A surface that mixes hydrophobic side chains with exposed charges poses a double problem: a binder has to cover the greasy parts while leaving the charged ones either a partner or access to water. The target here, large ribosomal subunit protein uL10 from the Parcubacteria group, presents such a surface across its helices, strands and loops.

Target sequence: MPLTKEKKQEIVKDLDEKIKKQKAMIFVNFKGLKMDEISKLRSELRKSDAGFTVFKKTLMNIAFKNNQIDVDAKELKEEVGVVFGFSDPISPAKIAYNFSKDNPNLKIVSGFMDGSVISEEQVLELAKLPSREELLGKLVGTIQAPISGFVAVLEGNIKGLIYTLKQVKS

The binder is a nanobody, numbered sequentially along its chain, and it starts as: DVQLVESGGGVVQPGGSLRLSCVASGYTYFFLGRGWYRQAPGKEREKVAHIFYNGTANYADSAKGRFTISRDESKNTVYLQMNSLRPEDTAAYYCRALEFVPLQPYWGQGTLVTVSS

All structures and changes in binding described here are computed, and none has been confirmed by measurement. Each variant is built on the running best and compared with it, beginning with the starting design.

The first mutation is F52Y, in CDR2, where the binder's phenylalanine rests against target M113, S116 and I118. Should F52Y be adopted, the target is predicted to be held more weakly. No reliable pose emerges, so the new contacts are unknown, but a hydroxyl may be costly to bury in this largely nonpolar spot. F52 stays.

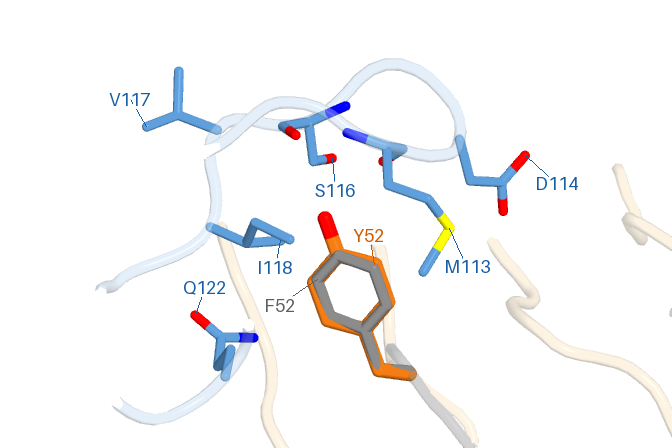
F52Y laid onto the earlier pose near target M113, S116 and I118, with the old side chain gray, the new one orange and target residues blue. Here and below, any dashes link polar atoms that lie close in one sampled model; the description keeps to bonds found in a majority of the models.

G33R/R96K alters two binder residues near target D114: G33 in CDR1 only grazes it, while R96 in CDR3 forms a salt bridge with it. If the binder takes on this pair, its engagement with the target will likely be impaired. The pose is uncertain, and both mutations are dropped. Arginine might crowd position 33, or lysine might bridge less well, but the two effects cannot be separated.

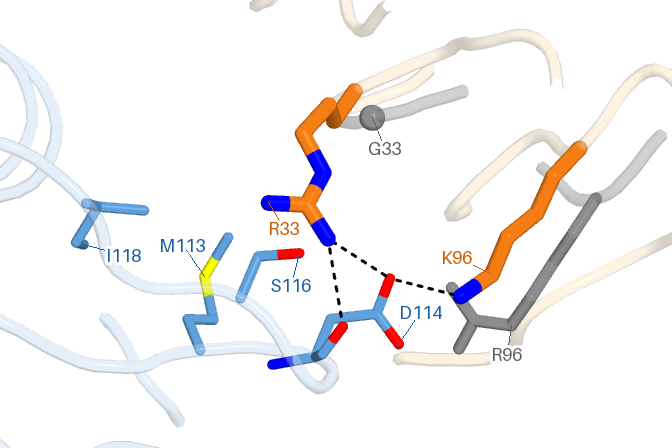
G33R/R96K beside target M113, D114 and S116.

L98R replaces a CDR3 leucine that lies against the same target aspartate. Our model suggests that L98R hinders recognition of the target. Again there is no dependable pose, and L98 is retained. A positive charge beside an acid looks attractive, but binder R96 already pairs with D114, and a second arginine may repel the first.

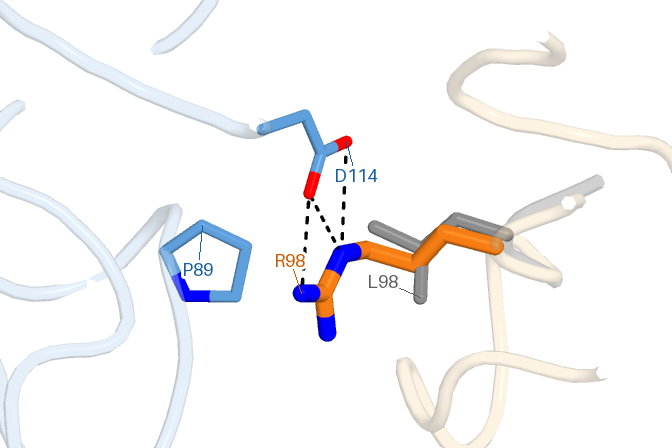
L98R with target P89 and D114.

T56S trims a CDR2 threonine that touches target Q122. As long as T56S is included, the binder is expected to track the running best closely. The pose shifts and serine hydrogen bonds to Q122, perhaps an even trade for the lost packing. The mutation is not kept.

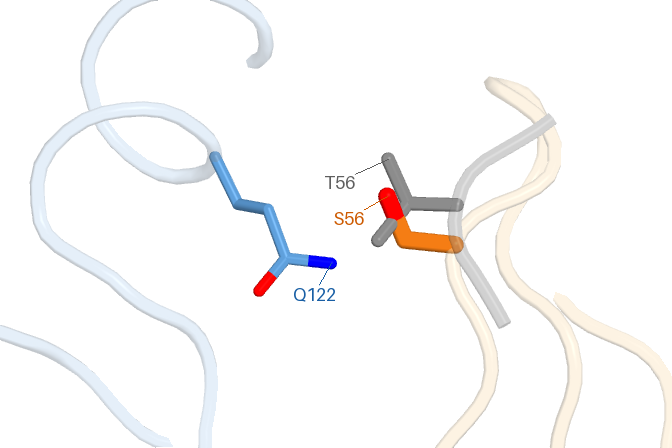
T56S next to target Q122.

T56F puts a large ring in place of that same threonine beside target Q122. Following T56F, this binder is predicted to bind about as tightly as the running best. The ring leans on target E121 and Q122, polar partners that probably offer it little reward. Position 56 appears tolerant, and threonine remains.

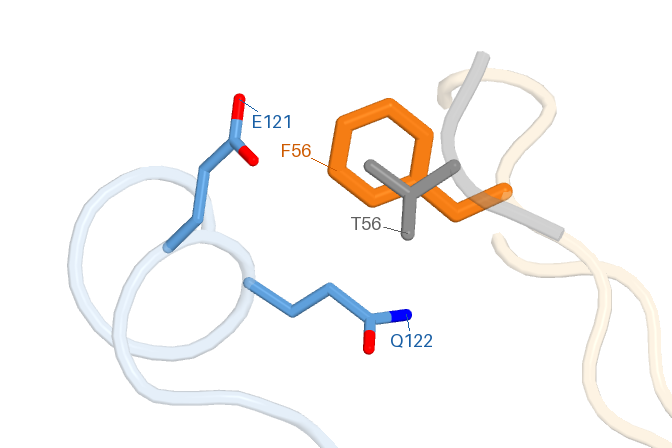
T56F with target E121 and Q122.

Y53K/Y106V removes two binder tyrosines. Y53 in CDR2 hydrogen bonds to the backbone of target E125 and touches L129, whereas Y106 in CDR3 has no lasting contact. Should the pair be adopted, the target is expected to be held about equally tightly. Lysine still touches L129 but loses the hydrogen bond, and valine makes no steady contact. In a shifted pose, binder N54 packs against target E125 and binder N58 bonds to the backbone of target V117, which may compensate. Neither mutation is carried forward.

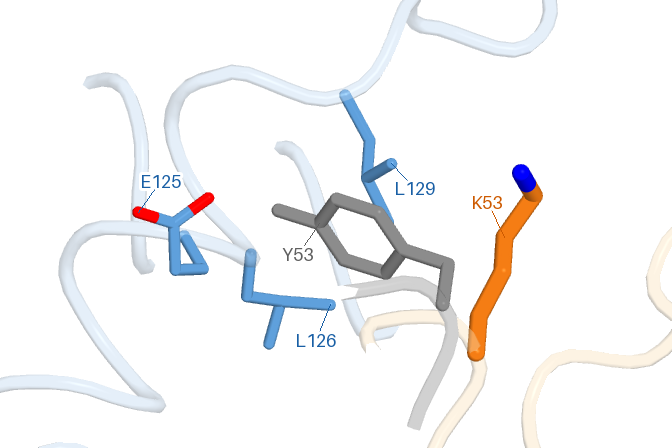
Y53K near target E125, L126 and L129.

V101Y enlarges a CDR3 valine that only brushes target L135. If the binder takes on V101Y, its engagement will likely be preserved. The tyrosine lies against target R132, a contact that seems to add little overall, so V101 stays.

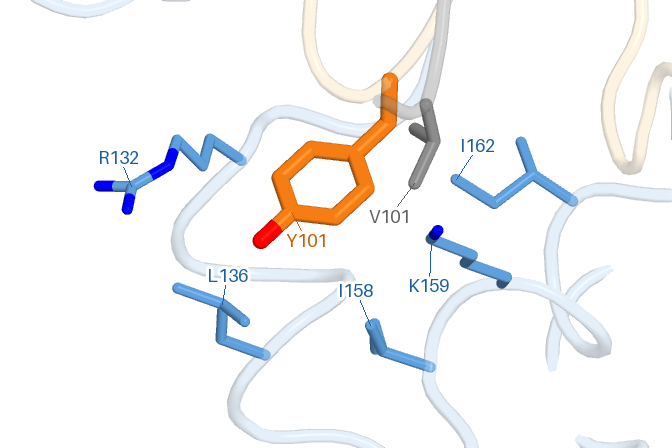
V101Y near target R132 and L136, with the old binder laid onto the new pose.

L103F changes a CDR3 leucine that sits on target K23 and P89. Our model suggests that L103F enhances recognition of the target. The pose moves, and the ring covers target D88, P89, I90 and R132. Binder F100 also gains target L129 and P130, although binder D61 comes near the like charge of target D70. A broad, flat side chain probably fits this proline-containing loop better than a branched one. L103F joins the running best.

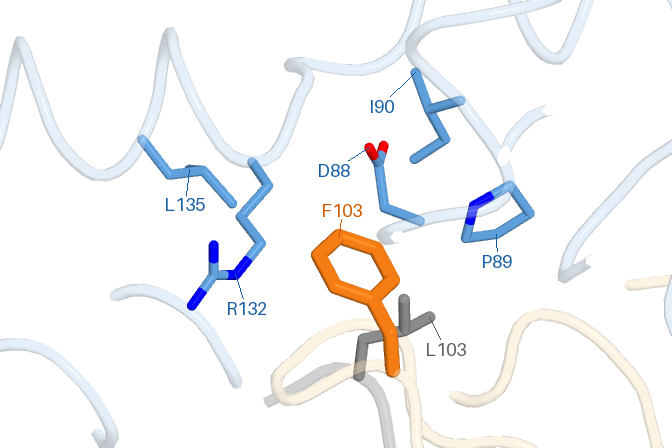
L103F with target D88, P89, I90 and R132, the old binder laid onto the new pose.

F30Y adds a hydroxyl to a CDR1 ring that contacts target N157. As long as F30Y is included, the binder is predicted to underperform the running best. The tyrosine finds no stable contact, and binder F100 loses target P130, though binder Y53 gains packing against target E125. The hydroxyl may favor water over this surface. F30 is kept.

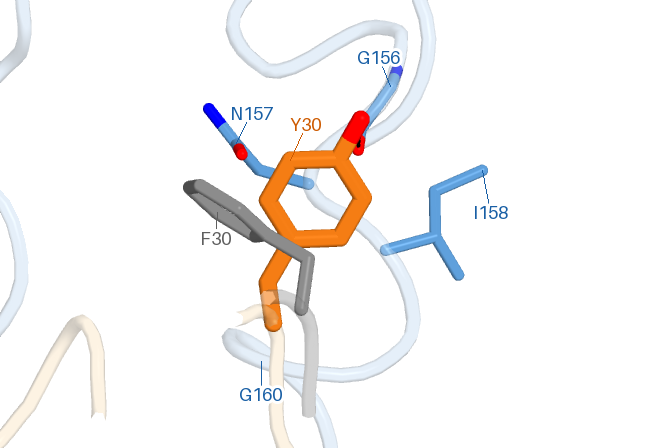
F30Y beside target N157 and I158.

F52I exchanges the ring that now spans target M113, S116, I118 and Q122 for a branched side chain. Following F52I, this binder is expected to bind less tightly. Isoleucine reaches only M113, and a new hydrogen bond from binder T56 to target Q122 in the altered pose does not make up for it. Together with F52Y, this suggests a need for both the reach of a ring and a nonpolar tip. F52 again stays.

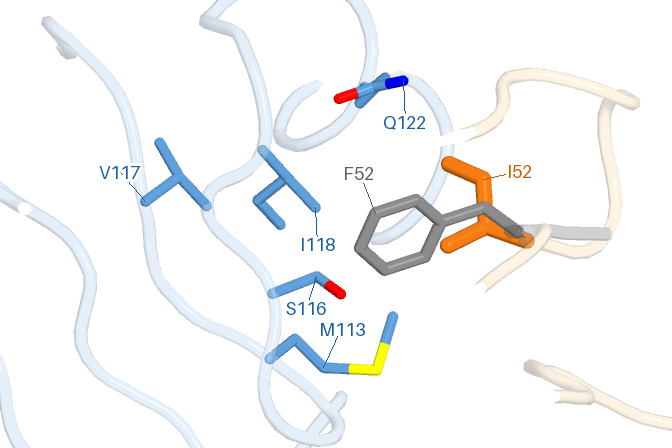
F52I with target M113, S116, I118 and Q122.

N54T/F100Y combines changes in CDR2 and CDR3. Binder N54 hydrogen bonds to target E125, and binder F100 nestles among target I90, L129, P130, L135 and L161. Should both be adopted, the target is predicted to be held more tightly. Threonine keeps the bond to E125 and packs against it too. Tyrosine retains I90, L129 and L135 and hydrogen bonds to the backbone of P130. As the pose adjusts, binder F30 gains target L129 and binder F52 gains target L126. Both new side chains combine packing with a satisfied polar group, a plausible benefit, but neither can be credited alone. Both enter the running best.

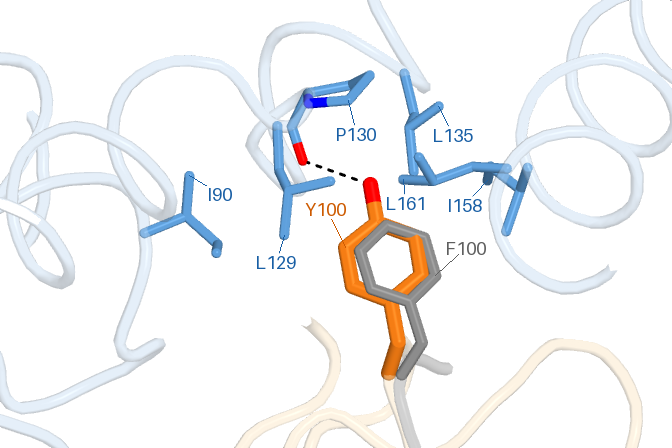
F100Y among target I90, L129, P130 and L135.

I51T/T54D alters binder I51, which has no steady contact, and the new T54 on target E125. If the binder takes on these mutations, its engagement will likely be impaired. T51 still makes no lasting contact, while D54 leaves E125 and bonds to target Q122. The pose changes, and binder H50 and T56 lose their packing against target S116 and Q122, respectively. Repulsion between aspartate and E125 is a reasonable guess, though I51T could also unsettle the loop. The pair is discarded.

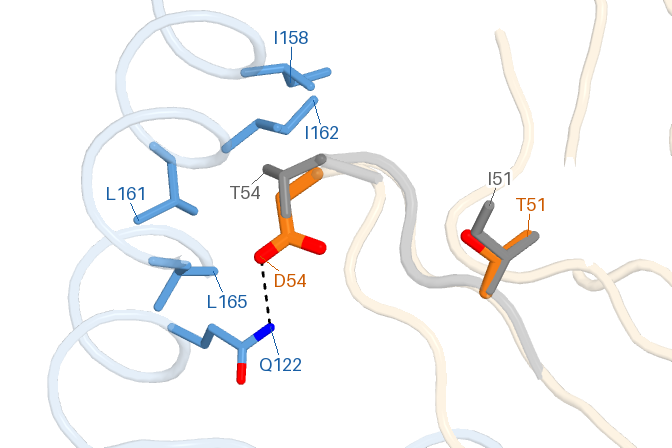
I51T/T54D near target Q122, I162 and L165, with the old binder laid onto the new pose.

Y53F removes the hydroxyl from the binder tyrosine that bonds to the backbone of target E125 and touches L129. Our model suggests that Y53F leaves recognition essentially unaffected. Phenylalanine packs against target E125, L126 and L129, but the hydrogen bond disappears and binder F52 loses L126. Gains and losses may cancel, and the running best is unchanged.

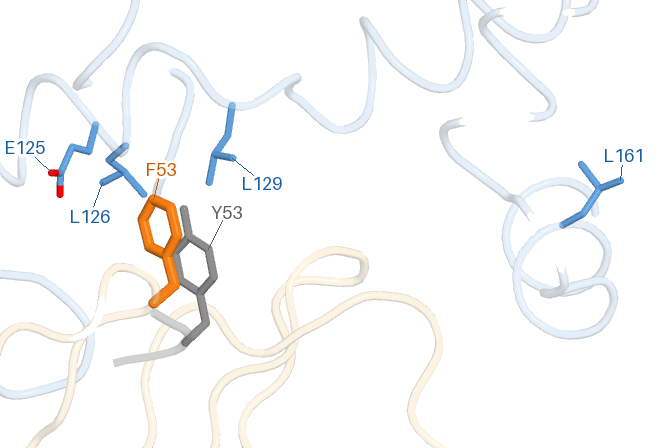
Y53F with target E125, L126 and L129.

G33Q gives a side chain to the binder glycine that skims target D114. As long as G33Q is included, the binder is expected to outbind the running best. Glutamine hydrogen bonds to D114, while binder H50 gives up its own bond to D114 and its packing against target S116. The pose shifts, bringing binder V101 onto target L135 and binder F103 onto target K23, and taking binder T56 off target Q122. A neutral amide can plausibly serve the aspartate without adding a charge near binder R96. G33Q is carried forward.

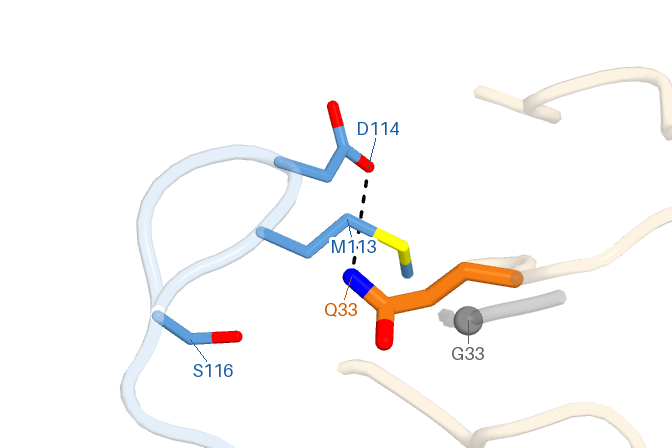
G33Q near target M113, D114 and S116.

F103L restores leucine where the binder's ring now rests on target K23 and P89. Following F103L, this binder is predicted to bind far less tightly. Leucine touches the same residues, so its partners alone do not explain the size of the loss. The pose moves: binder Y100 leaves target L129 and bonds to the backbone of target R132, and binder T56 regains target Q122. The ring may help seat the whole of CDR3, and F103 is retained.

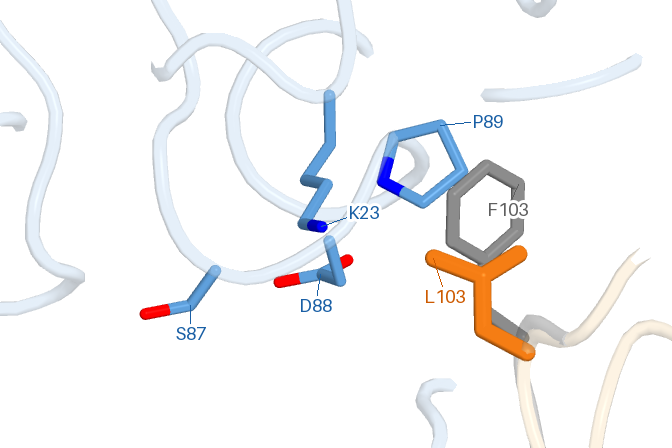
F103L with target K23, D88 and P89.

Y53F is now made with Q33 present, where the binder tyrosine bonds to the backbone of target E125 and packs against E125 and L129. Should Y53F be adopted here, the target is expected to be held more tightly. In a shifted pose, the ring contacts target E125, L126 and L129 and extends to I162 and L165, although binder R71 approaches the like charge of target K166. G33Q is the only difference from the earlier background, so it may position the ring to reach this wider hydrophobic patch. A neutral mutation can thus be worth retesting after another change. Y53F is kept.

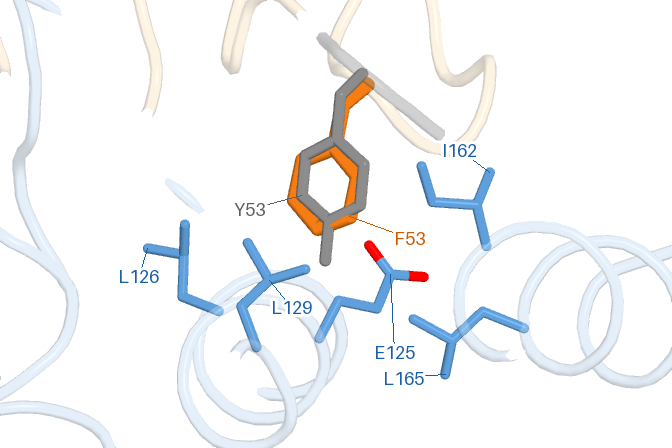
Y53F among target E125, L126, L129, I162 and L165.

The best design overall carries G33Q/Y53F/N54T/F100Y/L103F. It has a confidently modelled interface and is predicted to bind far better than the starting design.

Final sequence: DVQLVESGGGVVQPGGSLRLSCVASGYTYFFLQRGWYRQAPGKEREKVAHIFFTGTANYADSAKGRFTISRDESKNTVYLQMNSLRPEDTAAYYCRALEYVPFQPYWGQGTLVTVSS

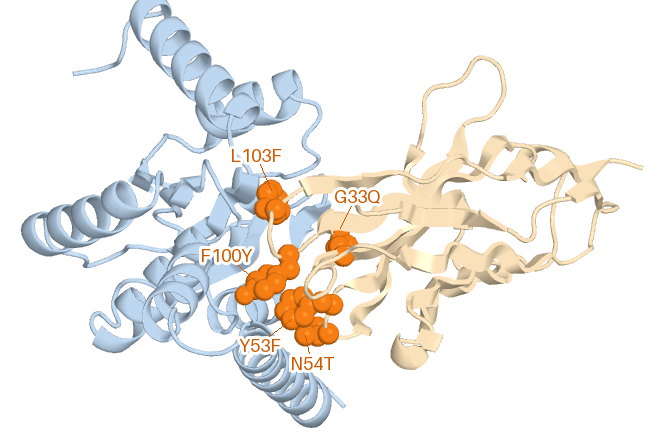
The final complex, with the target pale blue, the binder pale orange and side chains that differ from the start as orange spheres.

Against this target, the predictions favor aromatic coverage of the nonpolar surface. Phenylalanine suits binder position 103 over target P89, position 52 over target M113 and L126, and position 30 against target L129, I158 and I162. It also suits position 53, on target L126, L129, I162 and L165, when Q33 is present. Tyrosine at 100, favored together with T54, covers target I90, L129 and L135 while bonding to the backbone of P130.

The target's acids are met by specific partners: binder Q33 and R96 at D114, with L98 packed alongside, and the neutral T54 at E125. Binder positions 56 and 101 appear indifferent to the changes tried. The predictions argue against hydroxyls on the rings at 30 and 52, branched aliphatic residues at 52 and 103, and arginine at 98. They also disfavor G33R/R96K and I51T/T54D, though only as pairs.